The target was a protein kinase domain-containing protein from Sutterellaceae.

Target sequence: MSDVLFGKVIGRGMERICYANPNNPKTCFKVSRLGHDIQSRREIHYFDFLKKRNISADFLPKYYGYRKTKEFLIIEQELFASDESTRAMLLGDYVKQASEQAIVQLEQKLKEIKNEMIQKNIIISDIRPANMMVLEKSNGGLKRIVFLDGFGSPEFIPLPIYCPYFGRKKIERQWAKFRRHYYNEKQRG

Starting minibinder: MSDSEWGLMSVDISNLDEELREKIRKVREFAKKNGLPAIFTSPSDKDLLVIIVKESLADEVLKILEG

The predicted pose of the binder on its target:
């Protein structure tokens, strides 16, 4: 008997459907149709750019590669889900329920992430609590903050990824946007 | 009335024998006839075959792989 497994849909966006990998709970497949795959092509280019320069960071998902078929472009990427040792939650949801002590740790980690992005010129074009995941240890300690999407720069000529001057300006604008959204989420909690 | 919903299926091919190879060949033929889909190996695991298929055709592909 063949062991055929089915991937669960875990997200749908304008361009992509994301399926859990049925054989590995730590990866997913982001699927785009050809001709409607601009975001996926930017991500592939950007992750290849980072790999060639040996740039990595704990706040980036692991990127396993892509496949191109007649009708689809498929990215395999790290999946963040709760398990026995780890709770995974959107940052916007986390901040509504987190203790004051957890918020202090979170905000310190966010500062460290911003500084690392600037130092390494890592560009993320969608820095918002709704696009970020908090991984918390089962004992309550902060484990990891990761971005889910928005890797690279959507501009026609993506100068921020090639030039630190433009990179820093982009990073600062994105974190200014984050602060506004974060403040709103925090006050509603 | 085309069905735009797509599903994802996977098959372990670490022990690719003649029977499984023939089943995969039949899936590829079915795909050609029906204007289907992605059939590829996982970037993270070369022994994992992944099939993206219209939900309306998933039962037929499953029958081929399990038959």
């Amino acid at each position: 008997m063949s062991d055929v497994l089915f991937g669960k849909v875990i997200g749908r966006g304008m361009e992509r459907i994301c399926y859990a990998n049925p054989n590995n709970p730590k990866t997913c497949f982001k699927v785009s149709r050809l001709g409607h795959d601009i975001q996926s092509r930017r991500e592939i280019h950007y992750f290849d750019f980072l790999k060639k320069r040996n740039i990595s960071a704990d706040f980036l998902p692991k990127y396993y590669g892509y496949r191109k078929t007649k009708e689809f472009l498929i990215i395999e990427q790290e999946l963040f889900a709760s398990d026995e040792s780890t709770r995974a939650m959107l940052l916007g949801d986390y901040v509504k329920q987190a203790s004051e002590q957890a918020i202090v740790q979170l905000e310190q980690k966010l500062k460290e992430i911003k500084n690392e992005m600037i130092q390494k010129n890592i560009i993320i074009s969608d820095i918002r609590p709704a696009n970020m995941m908090v991984l918390e240890k089962s004992n309550g300690g902060l484990k990891r903050i990761v971005f889910l999407d928005g890797f690279g720069s959507p501009e026609f000529i993506p100068l921020p990824i090639y030039c630190p001057y433009f990179g820093r300006k982009k990073i600062e604008r994105q974190w200014a946007k984050f602060r506004r959204h974060y403040y709103n989420e925090k006050q509603r909690g | 009335m085309s069905d735009s919903e797509w599903g994802l299926m996977s098959v372990d091919i670490s022990n690719l024998d003649e029977e499984l190879r023939e089943k995969i060949r039949k899936v590829r033929e079915f795909a050609k006839k029906n204007g289907l889909p992605a059939i590829f190996t996982s970037p993270s695991d070369k022994d994992l075959l992944v099939i993206i298929v219209k939900e309306s055709l998933a039962d037929e592909v499953l029958k081929i792989l399990e038959g």

Every structure and binding outcome described here was computed, and none was measured.

## Step 1: W6Y+L8D+S10G

Three swaps altered the first strand of the starting binder, which served as the parent, or best design so far. W6 had contacted target Y19, R33 and F72, L8 lay against Y19, P22 and F29, and S10 hydrogen-bonded to N23. The backbones of binder L8 and S10 also paired with target G7 and L5. The result was a large predicted loss, with no reliable pose. Placing aspartate in a hydrophobic patch may have been costly, although no swap was isolated.

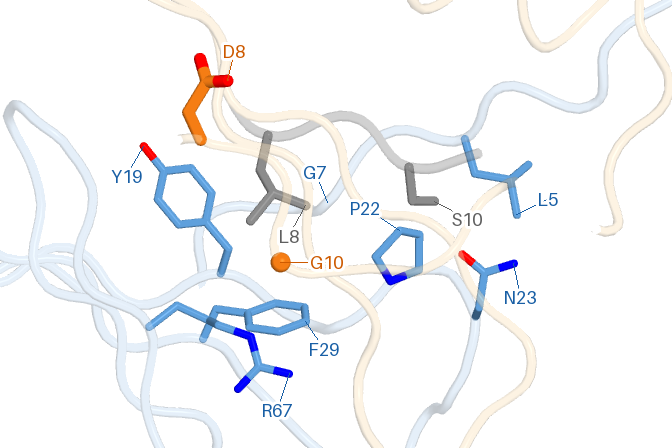
L8D and S10G on the parent's pose near target Y19, P22 and F29, with old side chains gray, new ones orange and target residues blue. Dashes in these pictures mark polar contacts in a single prediction; only those that persist from model to model count as bonds in the text.

## Step 2: D12E

Binder D12, on the same strand, only grazed target D3. Lengthening it to glutamate was predicted to destabilize the complex severely. No dependable pose emerged, which so marginal a contact did not explain.

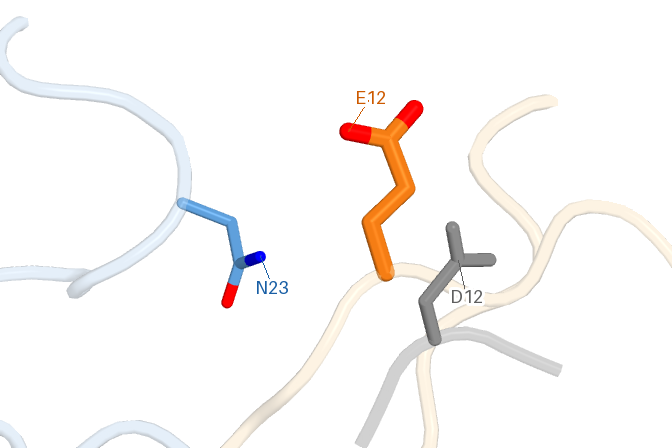
D12E on the parent's pose, beside target N23.

## Step 3: L8Q+L20Q+L62S

Three binder leucines became polar: L8 against target Y19, P22 and F29, L62 on the second helix against V4 and F6, and L20, which had no stable target contact. The variant was expected to be a much weaker binder. It docked differently, with Q8 meeting target T69, E71 and F72, and neither Q20 nor S62 engaged. Lost hydrophobic packing, at the interface or within the binder, was a plausible cause.

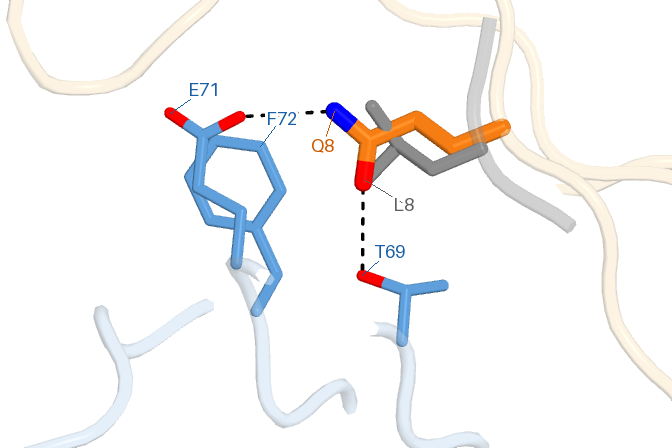
L8Q near target T69, E71 and F72, with the parent laid onto the new pose.

## Step 4: E55R

Binder E55, on the second helix, had no persistent contact with the target. Arginine here was expected to enhance affinity, and the variant became the parent. R55 merely brushed target V9, but binder D3 gained packing against V9 and I17. The benefit may therefore have been indirect, with the charge reversal helping the binder's N-terminal loop to settle.

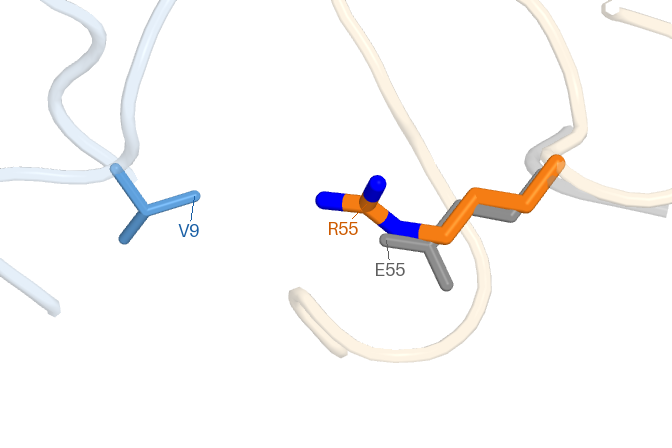
E55R beside target V9.

## Step 5: S42K

In the loop after the binder's second strand, S42 rested on target F29 and hydrogen-bonded to E76. Lysine was predicted to be very harmful, and the variant could not be placed with confidence. Although lysine could in principle pair with glutamate, this site probably had room only for a short hydrogen-bond donor.

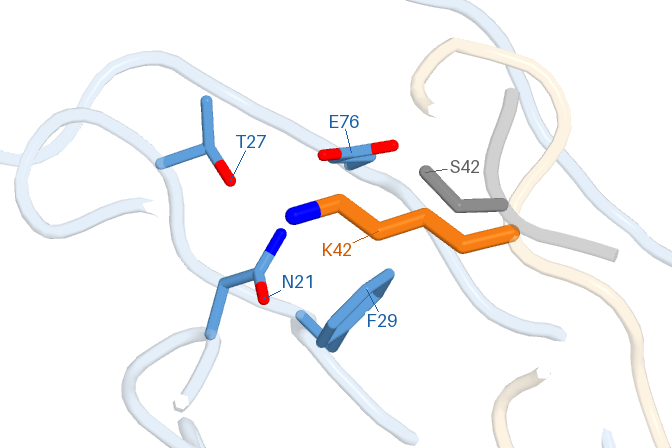
S42K on the parent's pose, among target N21, T27, F29 and E76.

## Step 6: L48Y

L48, on the binder's third strand, lay against target N23. Tyrosine gave a predicted loss. Y48 still touched N23, while binder S10 lost its packing on target P22 and binder F40 gained contact with T69. The larger ring may have nudged the neighbouring first strand.

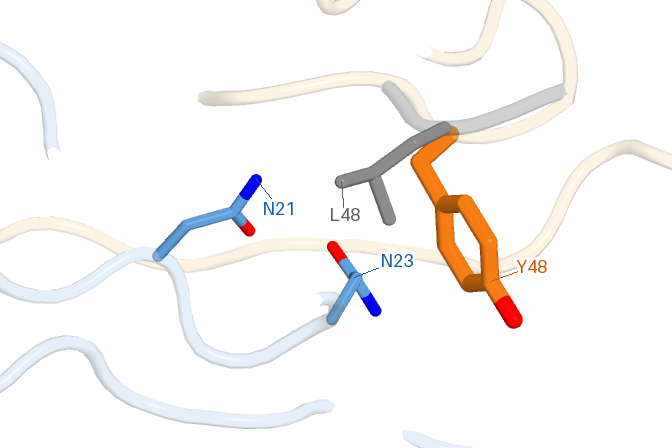
L48Y beside target N21 and N23.

## Step 7: M9F

Binder M9 reached from the first strand to target V4 and F6. Phenylalanine was expected to reduce affinity sharply. The ring kept F6 but lost V4, and binder D3 came away from target I17. A flexible methionine apparently fitted this hydrophobic surface better than a rigid ring.

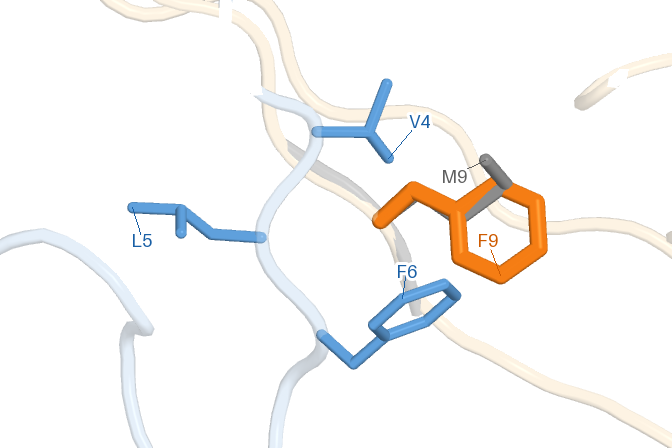
M9F against target V4, L5 and F6.

## Step 8: W6M+L20A+V50N

In the parent, W6 packed against target F72 and formed a backbone hydrogen bond to Y19, V50 on the third strand touched F29, and L20 made no lasting target contact. Together the swaps brought a large predicted loss and no credible pose. Removing an aromatic ring, making a hydrophobic contact polar and trimming the first helix could each have contributed.

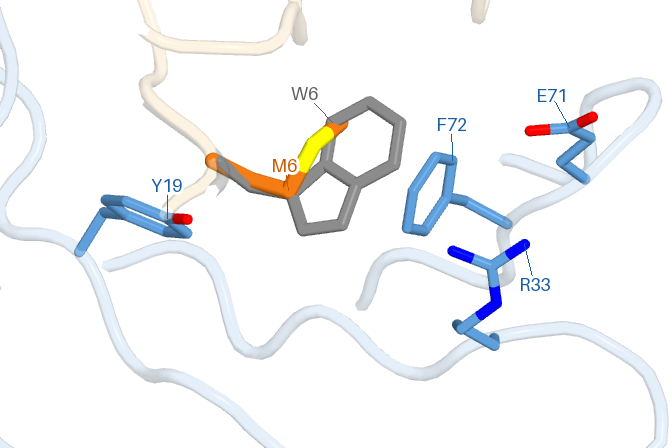
W6M on the parent's pose, near target Y19, R33, E71 and F72.

## Step 9: G7A+S10T+I52R

Binder G7 scarcely reached target Y19, S10 contacted L5, P22 and N23, and I52 on the third strand lay against V31 and F72. The combination was predicted to destabilize the complex greatly, leaving the pose unresolved. Arginine seemed ill-suited to that hydrophobic patch, but added bulk in the first strand may also have mattered.

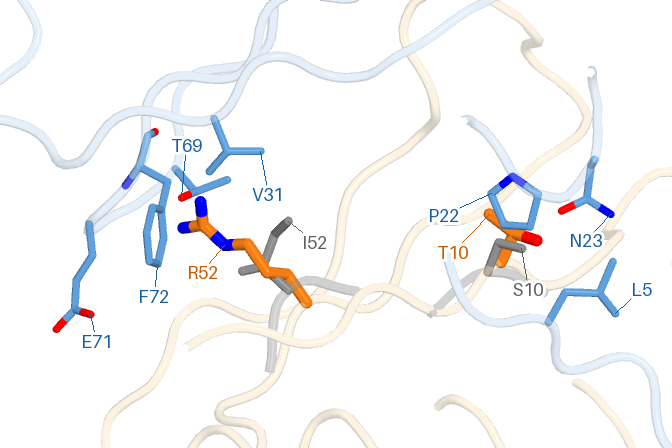
S10T and I52R on the parent's pose, near target P22, N23, V31 and F72.

## Step 10: A38H

A38, in a binder loop, touched target T69 and F72. Histidine was predicted to be harmless, though no improvement. H38 kept both contacts and added E71. Elsewhere, binder M1 gained target Y19 and binder F40 lost F29, so gains and losses may have cancelled.

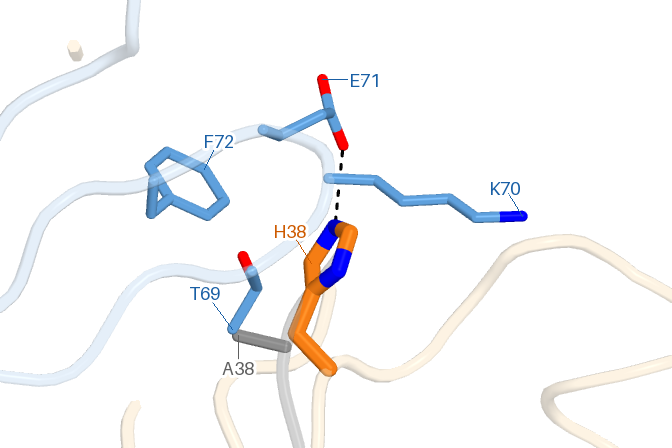
A38H beside target T69, K70, E71 and F72.

## Step 11: E66Q

Near the binder's C-terminus, E66 had no regular partner on the target. Removing its charge left predicted affinity essentially unchanged. Q66 was equally unengaged, which probably accounted for the indifference.

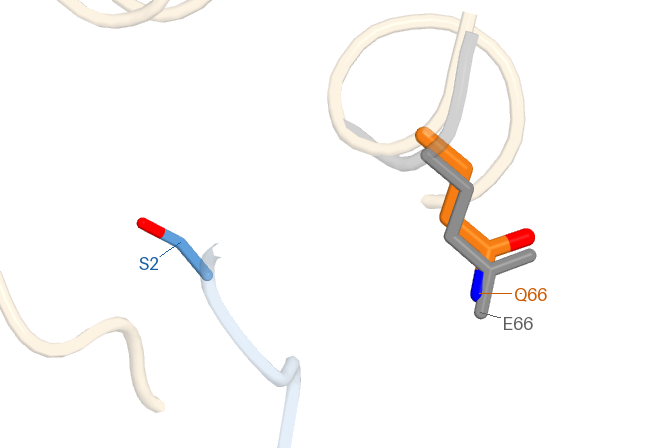
E66Q near target S2.

## Step 12: D3E+P37A+I52L

Binder D3 packed against target V9, R12 and I17 and formed a salt bridge with R12. I52 touched V31 and F72, while the loop residue P37 had no consistent target contact. The variant was expected to bind about as well as the parent. E3 showed only a backbone hydrogen bond to R12, A37 remained unengaged, and L52 exchanged V31 for Y19. The salt bridge thus appeared dispensable, at least in this combination.

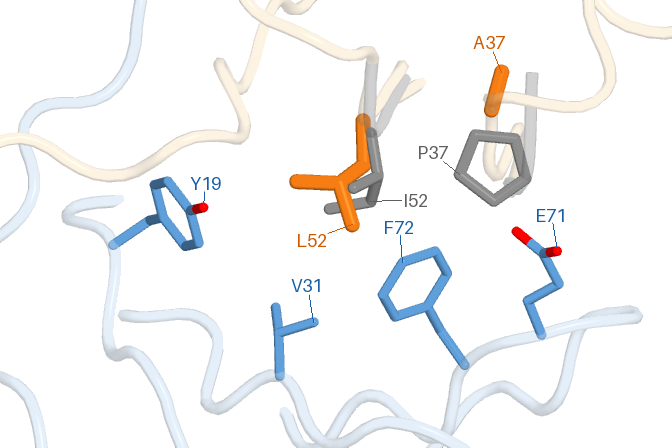
I52L and P37A near target Y19, V31, E71 and F72.

## Step 13: S44E

The binder's loop residue S44 lay against target Y64 and held E76 through backbone and side-chain hydrogen bonds. A large predicted loss followed the swap to glutamate, and no trustworthy pose remained. The longer acid probably crowded the site and repelled E76.

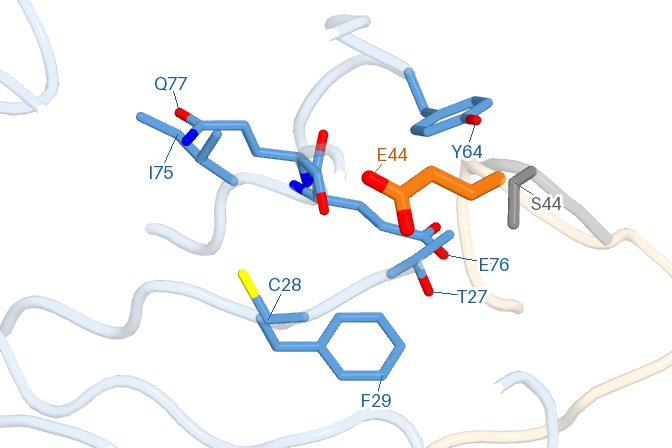
S44E on the parent's pose, near target F29, Y64 and E76.

## Step 14: M1F+S10A+L62K

Binder M1 sat against target I17, V31, R33 and F72. S10 paired with the L5 backbone, touched P22 and hydrogen-bonded to N23, and L62 covered V4 and F6. This combination was predicted to be helpful and became the parent, retaining E55R.

F1 met the same target residues as methionine, perhaps filling the site more fully. A10 gave up only the N23 bond, while K62 kept F6 and hydrogen-bonded to the V4 backbone. Binder V11, L20 and A58 gained packing on target V4, M1 and F6, respectively. No single swap could be credited.

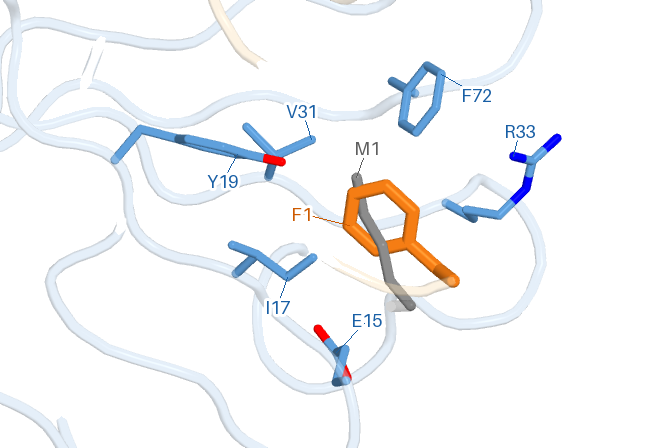
M1F among target I17, V31, R33 and F72.

## Step 15: V11I+L36M+E66Q

Binder V11 touched target S2 and V4, and L36 had no stable target contact. E66 now packed on V4 and hydrogen-bonded to its backbone, close to the like-charged target D3. The swaps yielded neither a predicted gain nor a loss. I11 kept its partners, M36 stayed unengaged, and Q66 retained only the packing. Binder D12 and P37 gained contacts with target S2 and K70, possibly offsetting those lost by L20 and K62.

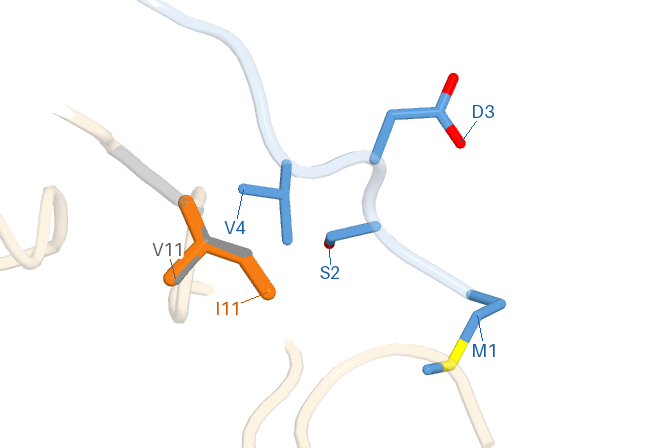
V11I beside target M1, S2, D3 and V4.

## Step 16: E66Q

This step isolated the swap at binder E66, which contacted target V4 and lay near D3. It was predicted to be harmless, and the parent stood. Q66 still packed on V4, but binder positions 62 and 66 both lost their hydrogen bonds to it, while D12 gained one to target S2. Any relief of charge repulsion may have been balanced by these and small packing losses.

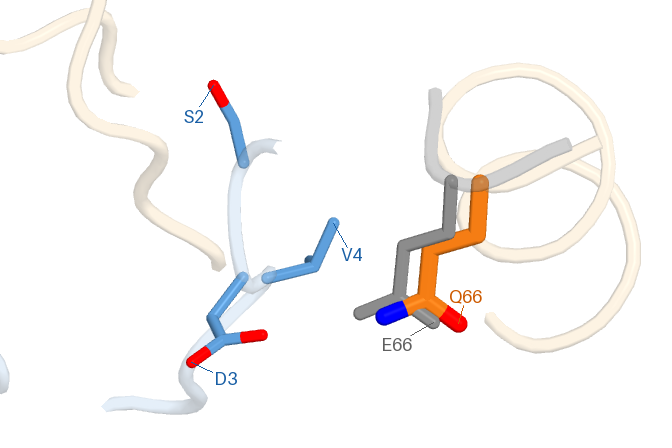
E66Q near target S2, D3 and V4.

## Step 17: I52L

In this parent, binder I52 touched only target F72. Leucine made little difference to expected affinity. L52 added Y19, while binder L20 lost target M1. Either hydrophobic isomer seemed to suit the position.

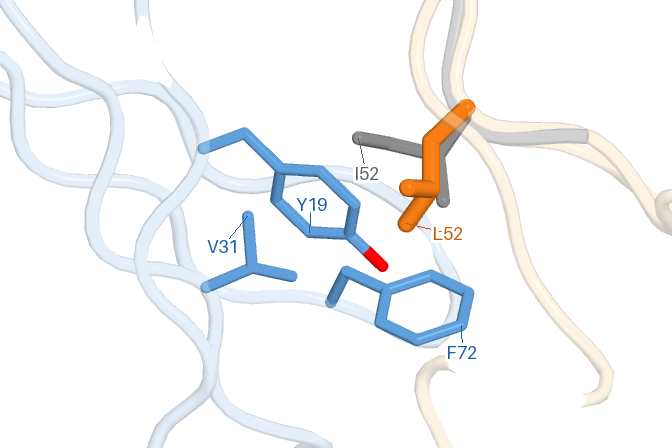
I52L near target Y19, V31 and F72.

## Step 18: V11I

Binder V11, lying against target S2 and V4, was enlarged on its own. The complex was predicted to be about as stable as before. I11 kept the same partners, so the extra methyl group apparently added little. Binder D12 gained a backbone hydrogen bond to target S2, while L20 lost target M1 and K62 lost its bond to V4.

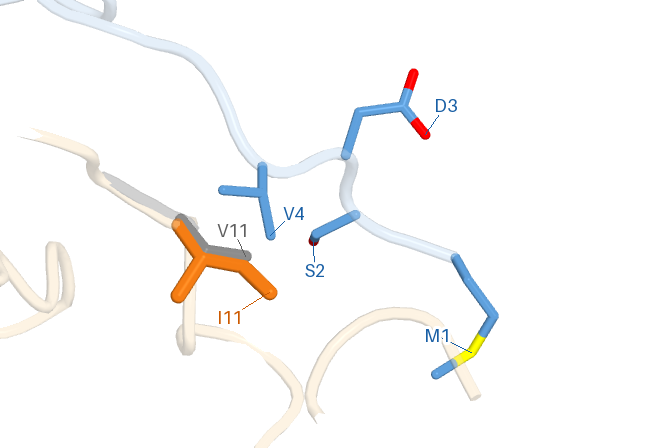
V11I against target M1, S2, D3 and V4.

## The resulting design and the target's preferences

The best design came from step 14 and carried M1F+S10A+E55R+L62K. It had a confidently modelled interface and was expected to be a stronger binder than the starting design.

Final sequence: FSDSEWGLMAVDISNLDEELREKIRKVREFAKKNGLPAIFTSPSDKDLLVIIVKRSLADEVKKILEG

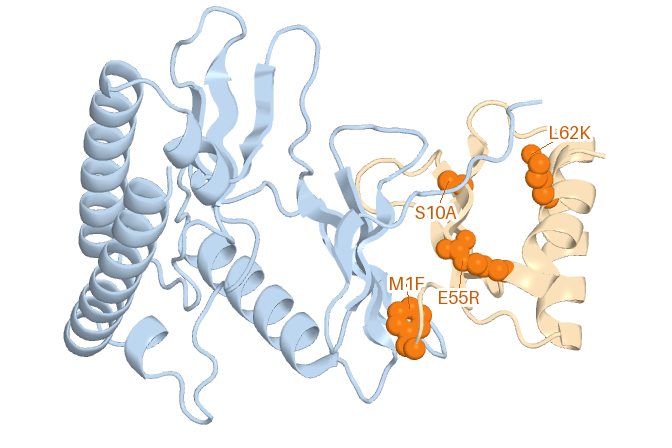
The final complex, with the target pale blue, the binder pale orange and side chains differing from the start as orange spheres.

The predictions favored a binder whose first strand paired with target L5 and G7 through positions 10 and 8, flanked by hydrophobic side chains. Flexible methionine suited position 9, against target V4 and F6. Binder F1, W6, L8, V50 and an isoleucine or leucine at 52 covered the surface formed by target I17, Y19, F29, V31 and F72. In the binder's loop, short serines at 42 and 44 held target E76, beside P43 against Y64 to R67. Arginine was preferred to glutamate at 55, and A10 and K62 were favored together with F1.

The modelling argued against long charged residues at binder positions 42 and 44, aromatic rings at 9 and 48, and, for unclear reasons, glutamate at 12. Polar residues at 8, 50 and 52 also appeared unfavorable, although they were tested only in combinations. Positions 11, 38 and 66 tolerated the swaps tried without a predicted gain.